Interviewer: The target's only tryptophan sits in a helix at this site, near a loop rich in proline and glutamate. The target is a signal peptide protein from Pirellulaceae, possibly just one domain.

Target: MEGTVSLNGKPYDDAAVMFLDSSTGQAAGTDIGDGGQFALKDPIPTGTYNVYLAPKTVPMEEGSPEAVKIDESVPEKYWNETTTDIQAVVSEGENSVTIELMKS

Starting nanobody: EVQLVESGGGVVQPGGSLRLSCAASGSISNINSMAWYRQAPGKQRELVALIFINGGTISADSVKGRFTISRVNAKDTVYLQMNSLRPEDTALYYCYMSSLYDYELTYYWGQGTLVTVSS

The two are predicted to dock like this:
Amino acid sequence: MEGTVSLNGKPYDDAAVMFLDSSTGQAAGTDIGDGGQFALKDPIPTGTYNVYLAPKTVPMEEGSPEAVKIDESVPEKYWNETTTDIQAVVSEGENSVTIELMKS
Amino acid sequence: EVQLVESGGGVVQPGGSLRLSCAASGSISNINSMAWYRQAPGKQRELVALIFINGGTISADSVKGRFTISRVNAKDTVYLQMNSLRPEDTALYYCYMSSLYDYELTYYWGQGTLVTVSS
Repeated sequence: MEGTVSLNGKPYDDAAVMFLDSSTGQAAGTDIGDGGQFALKDPIPTGTYNVYLAPKTVPMEEGSPEAVKIDESVPEKYWNETTTDIQAVVSEGENSVTIELMKS
Repeated sequence: EVQLVESGGGVVQPGGSLRLSCAASGSISNINSMAWYRQAPGKQRELVALIFINGGTISADSVKGRFTISRVNAKDTVYLQMNSLRPEDTALYYCYMSSLYDYELTYYWGQGTLVTVSS
């Protein structure tokens, strides 16, 4: 599966894109590259996946918790698998998805 | 404050198995994900396996089919079952959790548990 990510019509690449089928527990994800392009290395099972974002870079200091502000230009709902309203349907054959993030 | 505490590391021969455990010392609200990372001497820390709060998982290609991440829903506890261990799996293994609230991701890291695979 491959596709593009945009925010308000413009390519978005400051995240990883994540896919989760909450009914089966199947998950996949990859960094978003230049031009909002992404491609999963491995095929994923057919199904309906919730689509959400994660940071590419994770703070790595042990012991004390570290908090990071996420990109507020992207609505918070897209940063969590249970609040996202974006779904991708993966069918048999080739899958190319367009993921449009909208700030209202 | 809240700390992640790993256990289960040790010395094991190639082909052996270990089970790592991680628990939080207190409550973490709004947990978003839980994972295991590892760092070998002179290398960058890398993701080993990640589990989402709803049960979905991701594993590094180097450990697929050998390592299994799991969690206990009633507790903030995550496990890593490591089978068919190889010398290149030798590393300090870190427990990781994240929470998300009000546009703020909070990252929790343990101190690490050492896994040594040698004959």

How do they meet?

Designer: The nanobody's CDR3 runs along target residues 65 to 70 and reaches that tryptophan, Trp79, while its framework meets the loop around Glu62. Numbering is sequential along each chain, without an antibody scheme. All structures and shifts in binding here are computed, and none is measured.

Interviewer: The first round changes the nanobody's CDR3, with Tyr107→Leu. What happens?

Designer: It is predicted to be deleterious. Tyrosine lies against the target's Val58, Pro59 and Val68, with a backbone hydrogen bond to Glu66. Leucine yields no reliable docking, perhaps because it covers less of that nonpolar patch.

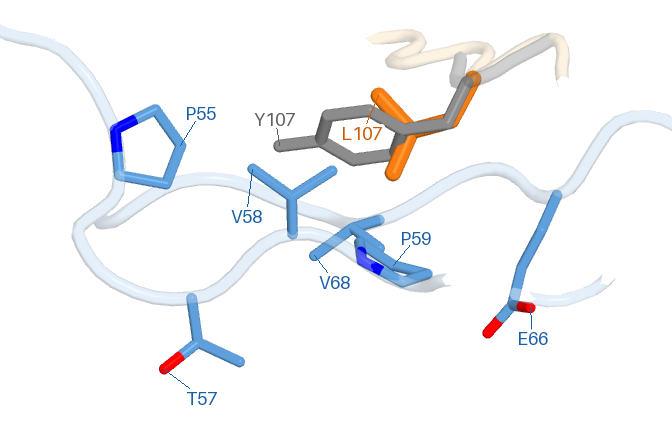
Tyr107→Leu, overlaid on the earlier pose near target Val58, Pro59 and Val68, with the old side chain gray, the new orange and the target blue. Each close-up shows one of several predicted models, with close polar atoms joined by dashes; some don't hold up in repeat predictions, and the text doesn't count them.

Interviewer: And Leu105→Tyr, nearby?

Designer: The predicted effect is negative. Leucine nestles against target Pro55 and Ile70 while its backbone pairs with Val68. With tyrosine the placement becomes uncertain; the ring may be too bulky.

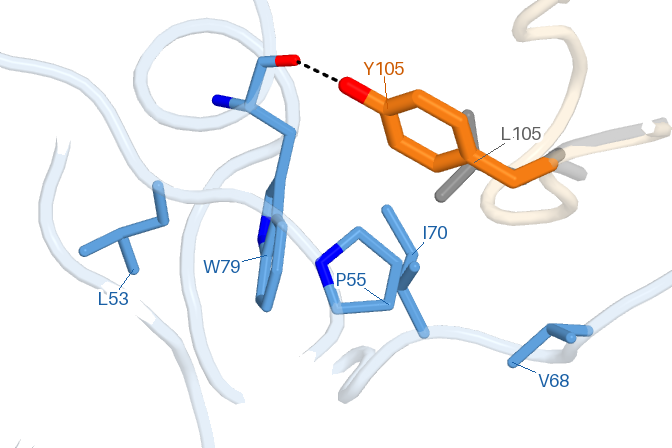
Leu105→Tyr beside target Pro55, Val68 and Ile70.

Interviewer: What about Asn32→Tyr, in CDR1?

Designer: That is predicted to be very harmful. Asparagine only grazes target Asn80 and Glu81, and tyrosine leaves no dependable model to show what goes wrong.

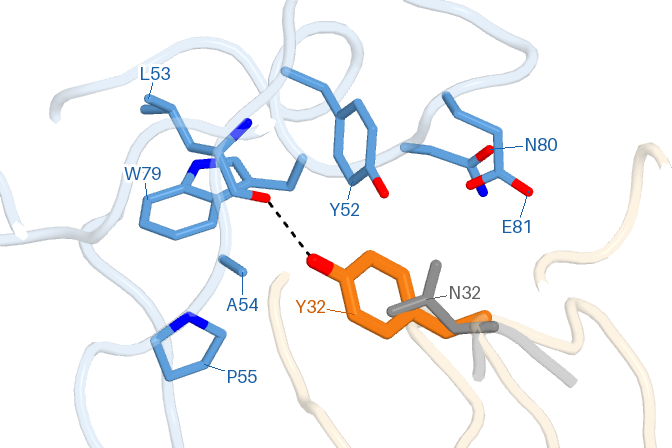
Asn32→Tyr near target Trp79, Asn80 and Glu81.

Interviewer: How does Asn32→Phe/Thr57→Val/Thr106→Lys/Tyr107→Val fare?

Designer: It is predicted to be harmful, and the complex is poorly defined. The first three original residues only brush the target, so losing Tyr107's packing is a plausible cause, but no change is isolated.

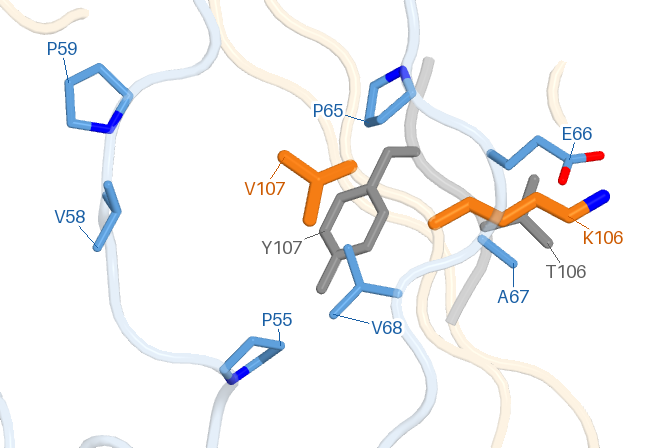
Tyr107→Val and Thr106→Lys near target Pro59, Pro65 and Val68.

Interviewer: And Asn32→Leu/Leu100→Trp/Tyr103→Ala/Tyr107→Trp?

Designer: The predicted effect is strongly negative, with no trustworthy placement. This replaces Leu100, which rests on target Trp79, and both tyrosines, including Tyr103, which spans target Ile70, Glu72, Pro75 and Glu76. The blame can't be apportioned.

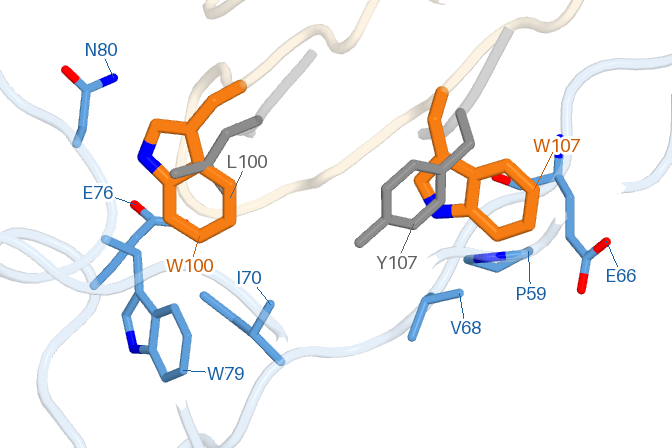
Tyr107→Trp and Leu100→Trp, overlaid on the earlier pose near target Pro59, Val68 and Trp79.

Interviewer: What does Asn32→Arg do?

Designer: It is predicted to be beneficial and becomes the running best. Arginine hydrogen-bonds to the backbone of target Trp79, leans on Asn80 and forms a salt bridge with Glu81. Its length and positive charge seem to suit this acidic edge. The nanobody's Asn54 also gains contact with target Thr82.

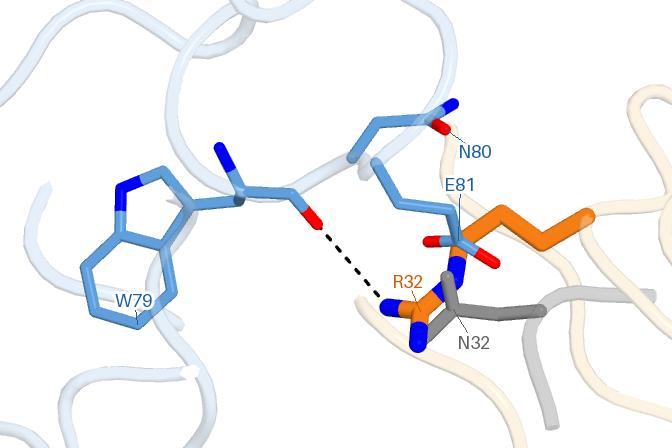
Asn32→Arg beside target Trp79, Asn80 and Glu81.

Interviewer: On top of that, Ile53→Pro/Ile58→Tyr/Ser59→Asp/Leu105→Ile?

Designer: The set is predicted to be helpful, so all four join the running best. In CDR2, Tyr58 covers target Gly25, Gln26 and Ala27, where isoleucine met Leu20 and Gly25. Pro53 and Asp59 make only glancing contact, and Ile105 keeps leucine's partners. Arg32 loses its salt bridge, so that bond appears dispensable. No single change can claim the gain.

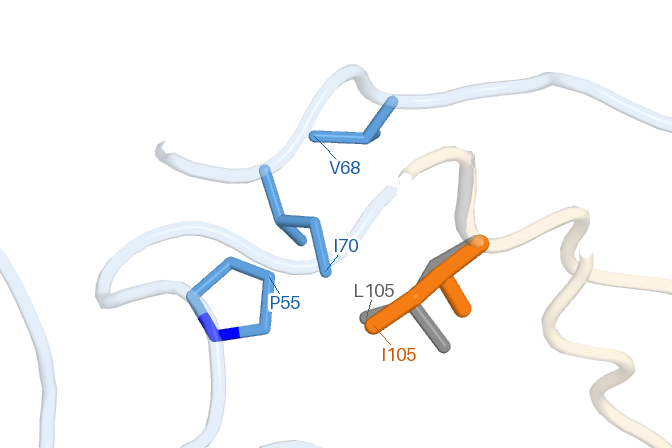
Leu105→Ile against target Pro55, Val68 and Ile70.

Interviewer: Next comes Arg32→Tyr/Tyr58→Asn/Asp59→Ser/Leu100→Pro.

Designer: That is predicted to be highly deleterious. Tyr32 finds hydrogen bonds to target Tyr52 and Glu81, but arginine's bonds to the Leu53 and Trp79 backbones disappear. Asn58 hardly reaches the target, Ser59 has no lasting contact, and Pro100 gives up leucine's packing on target Glu76 and Trp79. Together the losses presumably outweigh the new bonds.

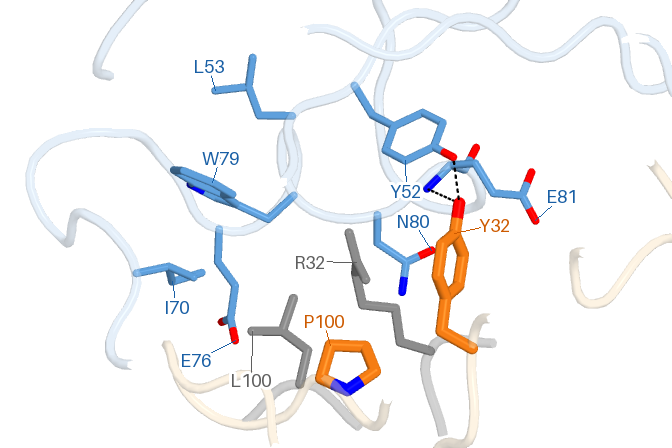
Arg32→Tyr and Leu100→Pro near target Tyr52, Trp79 and Glu81.

Interviewer: What about Tyr103→Glu?

Designer: The predicted effect is sharply negative, and no convincing complex emerges. Tyrosine packs against target Ile70, Glu72 and Glu76. Glutamate removes the ring and would put a negative charge beside two others, which probably repel it.

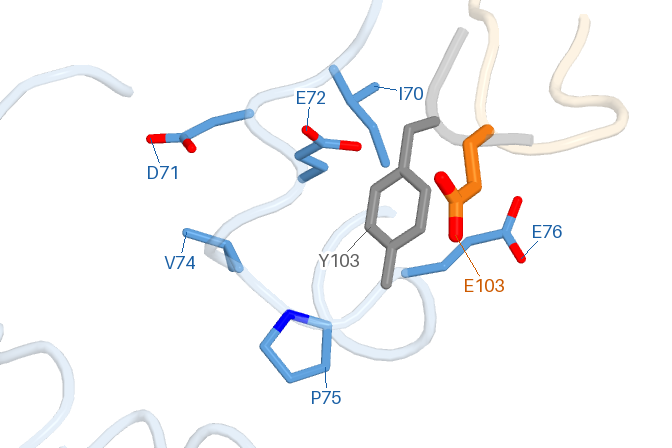
Tyr103→Glu near target Ile70, Glu72 and Glu76.

Interviewer: And Ile105→Phe?

Designer: It is predicted to be very harmful. As with tyrosine here, the docking turns unreliable, suggesting that the space by target Pro55 and Ile70 accommodates a ring poorly, with or without a hydroxyl.

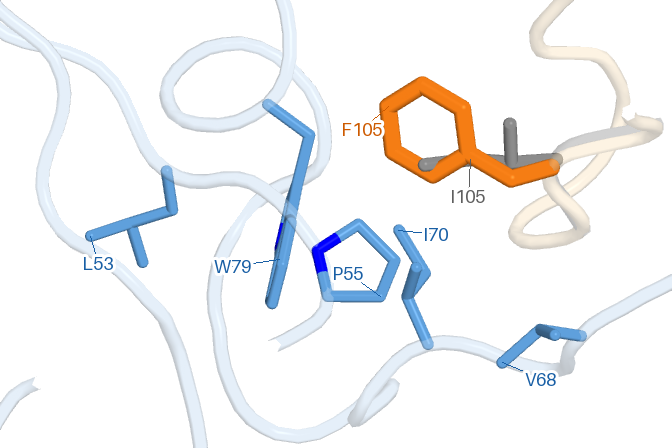
Ile105→Phe near target Pro55, Ile70 and Trp79.

Interviewer: How about Tyr103→Leu?

Designer: Leucine is predicted to be deleterious. It preserves the backbone bonds and packing with target Ile70 and Glu76, but loses Glu72 and the hydrogen bond to Glu76's backbone. The neighboring Asp102 also loses its bond to target Glu76. Nonpolar bulk alone apparently can't replace tyrosine's reach and hydroxyl.

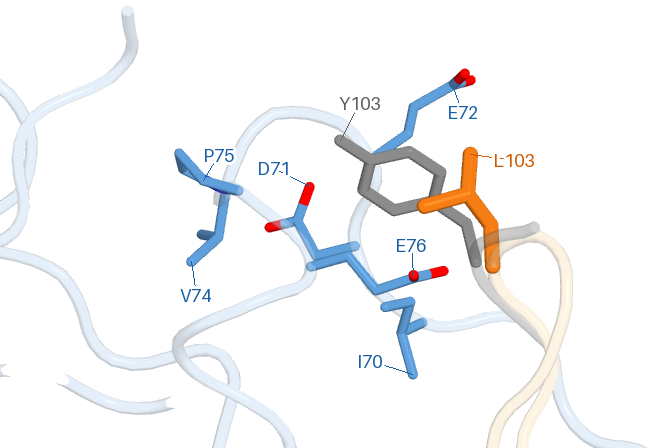
Tyr103→Leu near target Ile70, Glu72 and Glu76.

Interviewer: And Asp102→Gly, next door?

Designer: Its predicted effect is negative. The backbone hydrogen bond to target Glu76 survives, so contacts don't explain this. Glycine may make the loop too flexible.

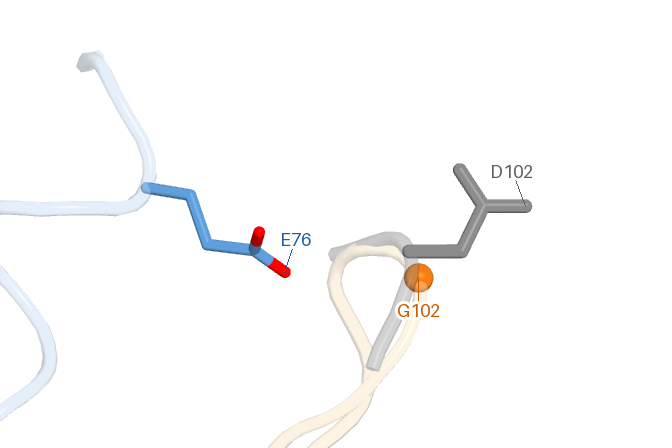
Asp102→Gly beside target Glu76.

Interviewer: What does Tyr103→Asn give?

Designer: It is predicted to be strongly deleterious. Asparagine keeps its main-chain bonds and touches target Ile70 and Glu72, but no longer packs on Glu76 or bonds to that residue's backbone. The nanobody's Tyr58 also comes off target residues 25 to 27, hinting at a wider shift.

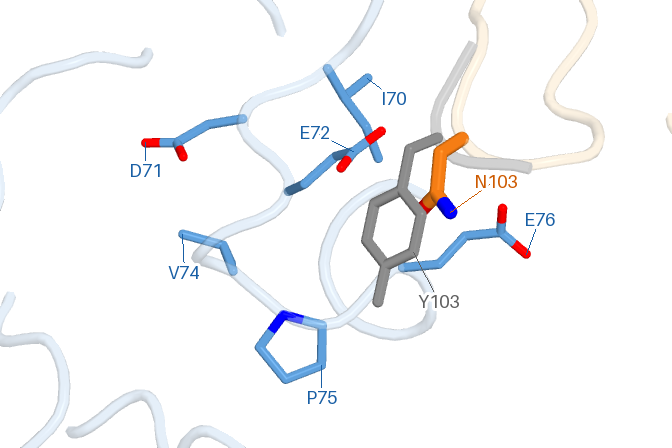
Tyr103→Asn near target Ile70, Glu72 and Glu76.

Interviewer: And Tyr107→Met?

Designer: That is predicted to be very harmful, leaving the binding position unresolved. Like leucine, methionine is nonpolar but lacks the flat ring that target Val58, Pro59 and Val68 seem to favor.

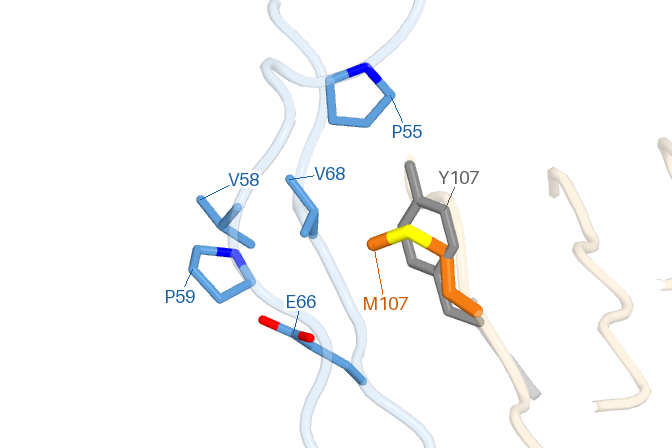
Tyr107→Met near target Val58, Pro59 and Val68.

Interviewer: Moving along CDR3, Tyr108→Leu?

Designer: The predicted effect is negative. Both residues rest on target Pro65, and the nanobody's Trp109 even gains contact with target Glu62, so the contacts offer no clear reason.

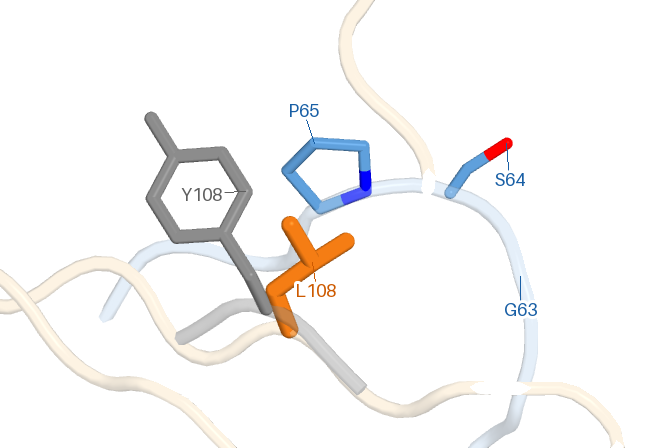
Tyr108→Leu beside target Pro65.

Interviewer: And Tyr108→Ile?

Designer: It is predicted to be neutral, and the running best keeps tyrosine. Isoleucine sits on target Pro65 too, joined by the nanobody's Thr106. A ring seems optional here, though why the two isomers differ is unclear.

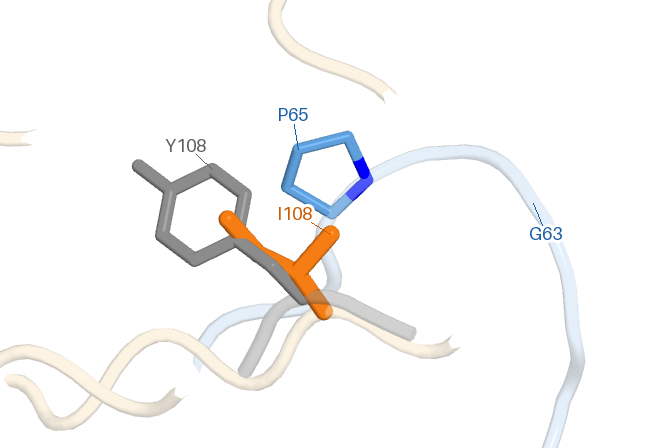
Tyr108→Ile beside target Gly63 and Pro65.

Interviewer: What about Ile105→Met?

Designer: Methionine is predicted to be harmful. It retains isoleucine's contacts and extends to target Trp79, while Arg32 regains its salt bridge. Those additions don't account for the result; a compact, branched side chain may simply fit at less cost in flexibility.

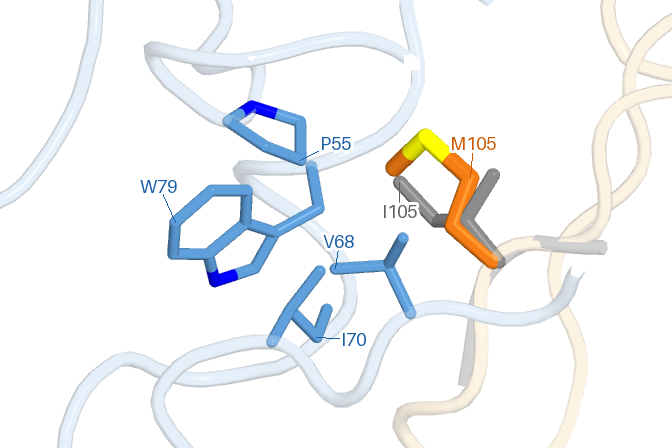
Ile105→Met near target Pro55, Ile70 and Trp79.

Interviewer: In CDR2, Asp59→Thr?

Designer: The predicted effect is positive, and threonine enters the running best. Both residues merely skim target Gly25, and the nanobody's Tyr58 loses its contact there, so the gain isn't visible in the contacts. Shedding a negative charge near an acidic target might help.

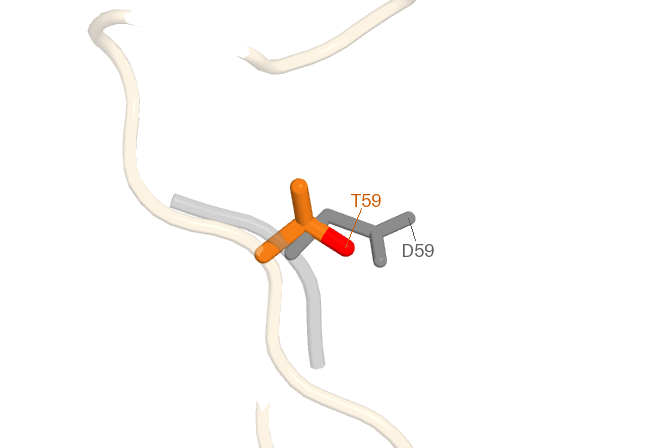
Asp59→Thr, with no target residue close enough to draw.

Interviewer: And Arg32→Val/Tyr58→Phe/Thr59→Ser/Asp102→Glu?

Designer: The combination is predicted to be highly deleterious. Phe58 still meets target Ala27 and Glu102 keeps the backbone bond to Glu76, while Ser59 loses a faint contact. Valine's side chain can't make arginine's hydrogen bonds to target Leu53 and Trp79, and the nanobody's Asn54 leaves target Thr82. That makes valine a suspect, though it isn't isolated.

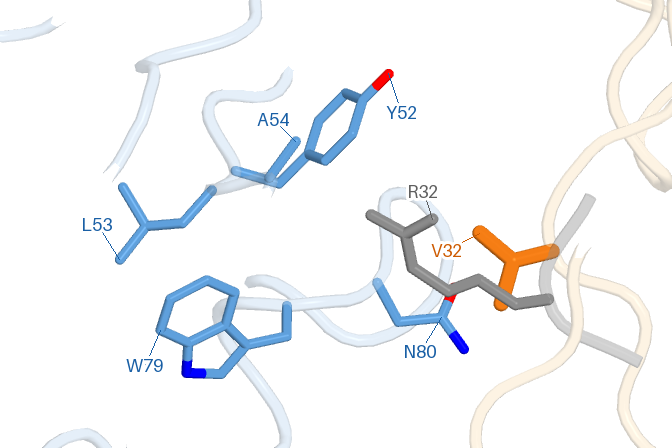
Arg32→Val near target Leu53, Trp79 and Asn80.

Interviewer: Which design comes out best overall?

Designer: The one carrying Asn32→Arg/Ile53→Pro/Ile58→Tyr/Ser59→Thr/Leu105→Ile. It is predicted to bind far better than the start, with a confidently modelled interface.

Final nanobody: EVQLVESGGGVVQPGGSLRLSCAASGSISNIRSMAWYRQAPGKQRELVALIFPNGGTYTADSVKGRFTISRVNAKDTVYLQMNSLRPEDTALYYCYMSSLYDYEITYYWGQGTLVTVSS

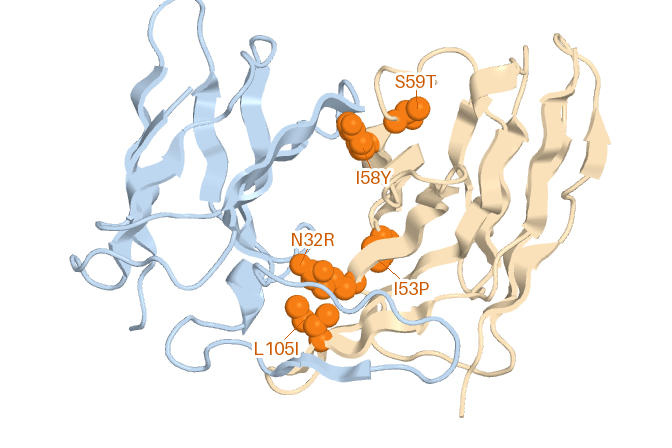
The final complex, with the target pale blue, the nanobody pale orange and side chains differing from the start as orange spheres.

Interviewer: So what does this target want from a binder?

Designer: The predictions favor a CDR3 that pairs its backbone with target Glu66, Val68 and Ile70 and presents three particular side chains: tyrosine at 103 beside target Glu72 and Glu76, isoleucine or leucine at 105 against Pro55 and Ile70, and tyrosine at 107 over Val58, Pro59 and Val68. In CDR1 they favor arginine at 32, reaching the target's backbone at Leu53 and Trp79.

Nanobody position 108 accepts tyrosine or isoleucine, and 59 prefers threonine to aspartate. Leu100 on target Trp79 and Tyr58 on target Ala27 contribute contacts but are never changed alone. The framework's Arg45, Tyr94 and Trp109 hold the target's Glu62 loop, with no alternatives tried.

The predictions disfavor rings or methionine at nanobody position 105, smaller or acidic residues at 103, aliphatic replacements at 107, tyrosine at 32, glycine at 102 and leucine at 108.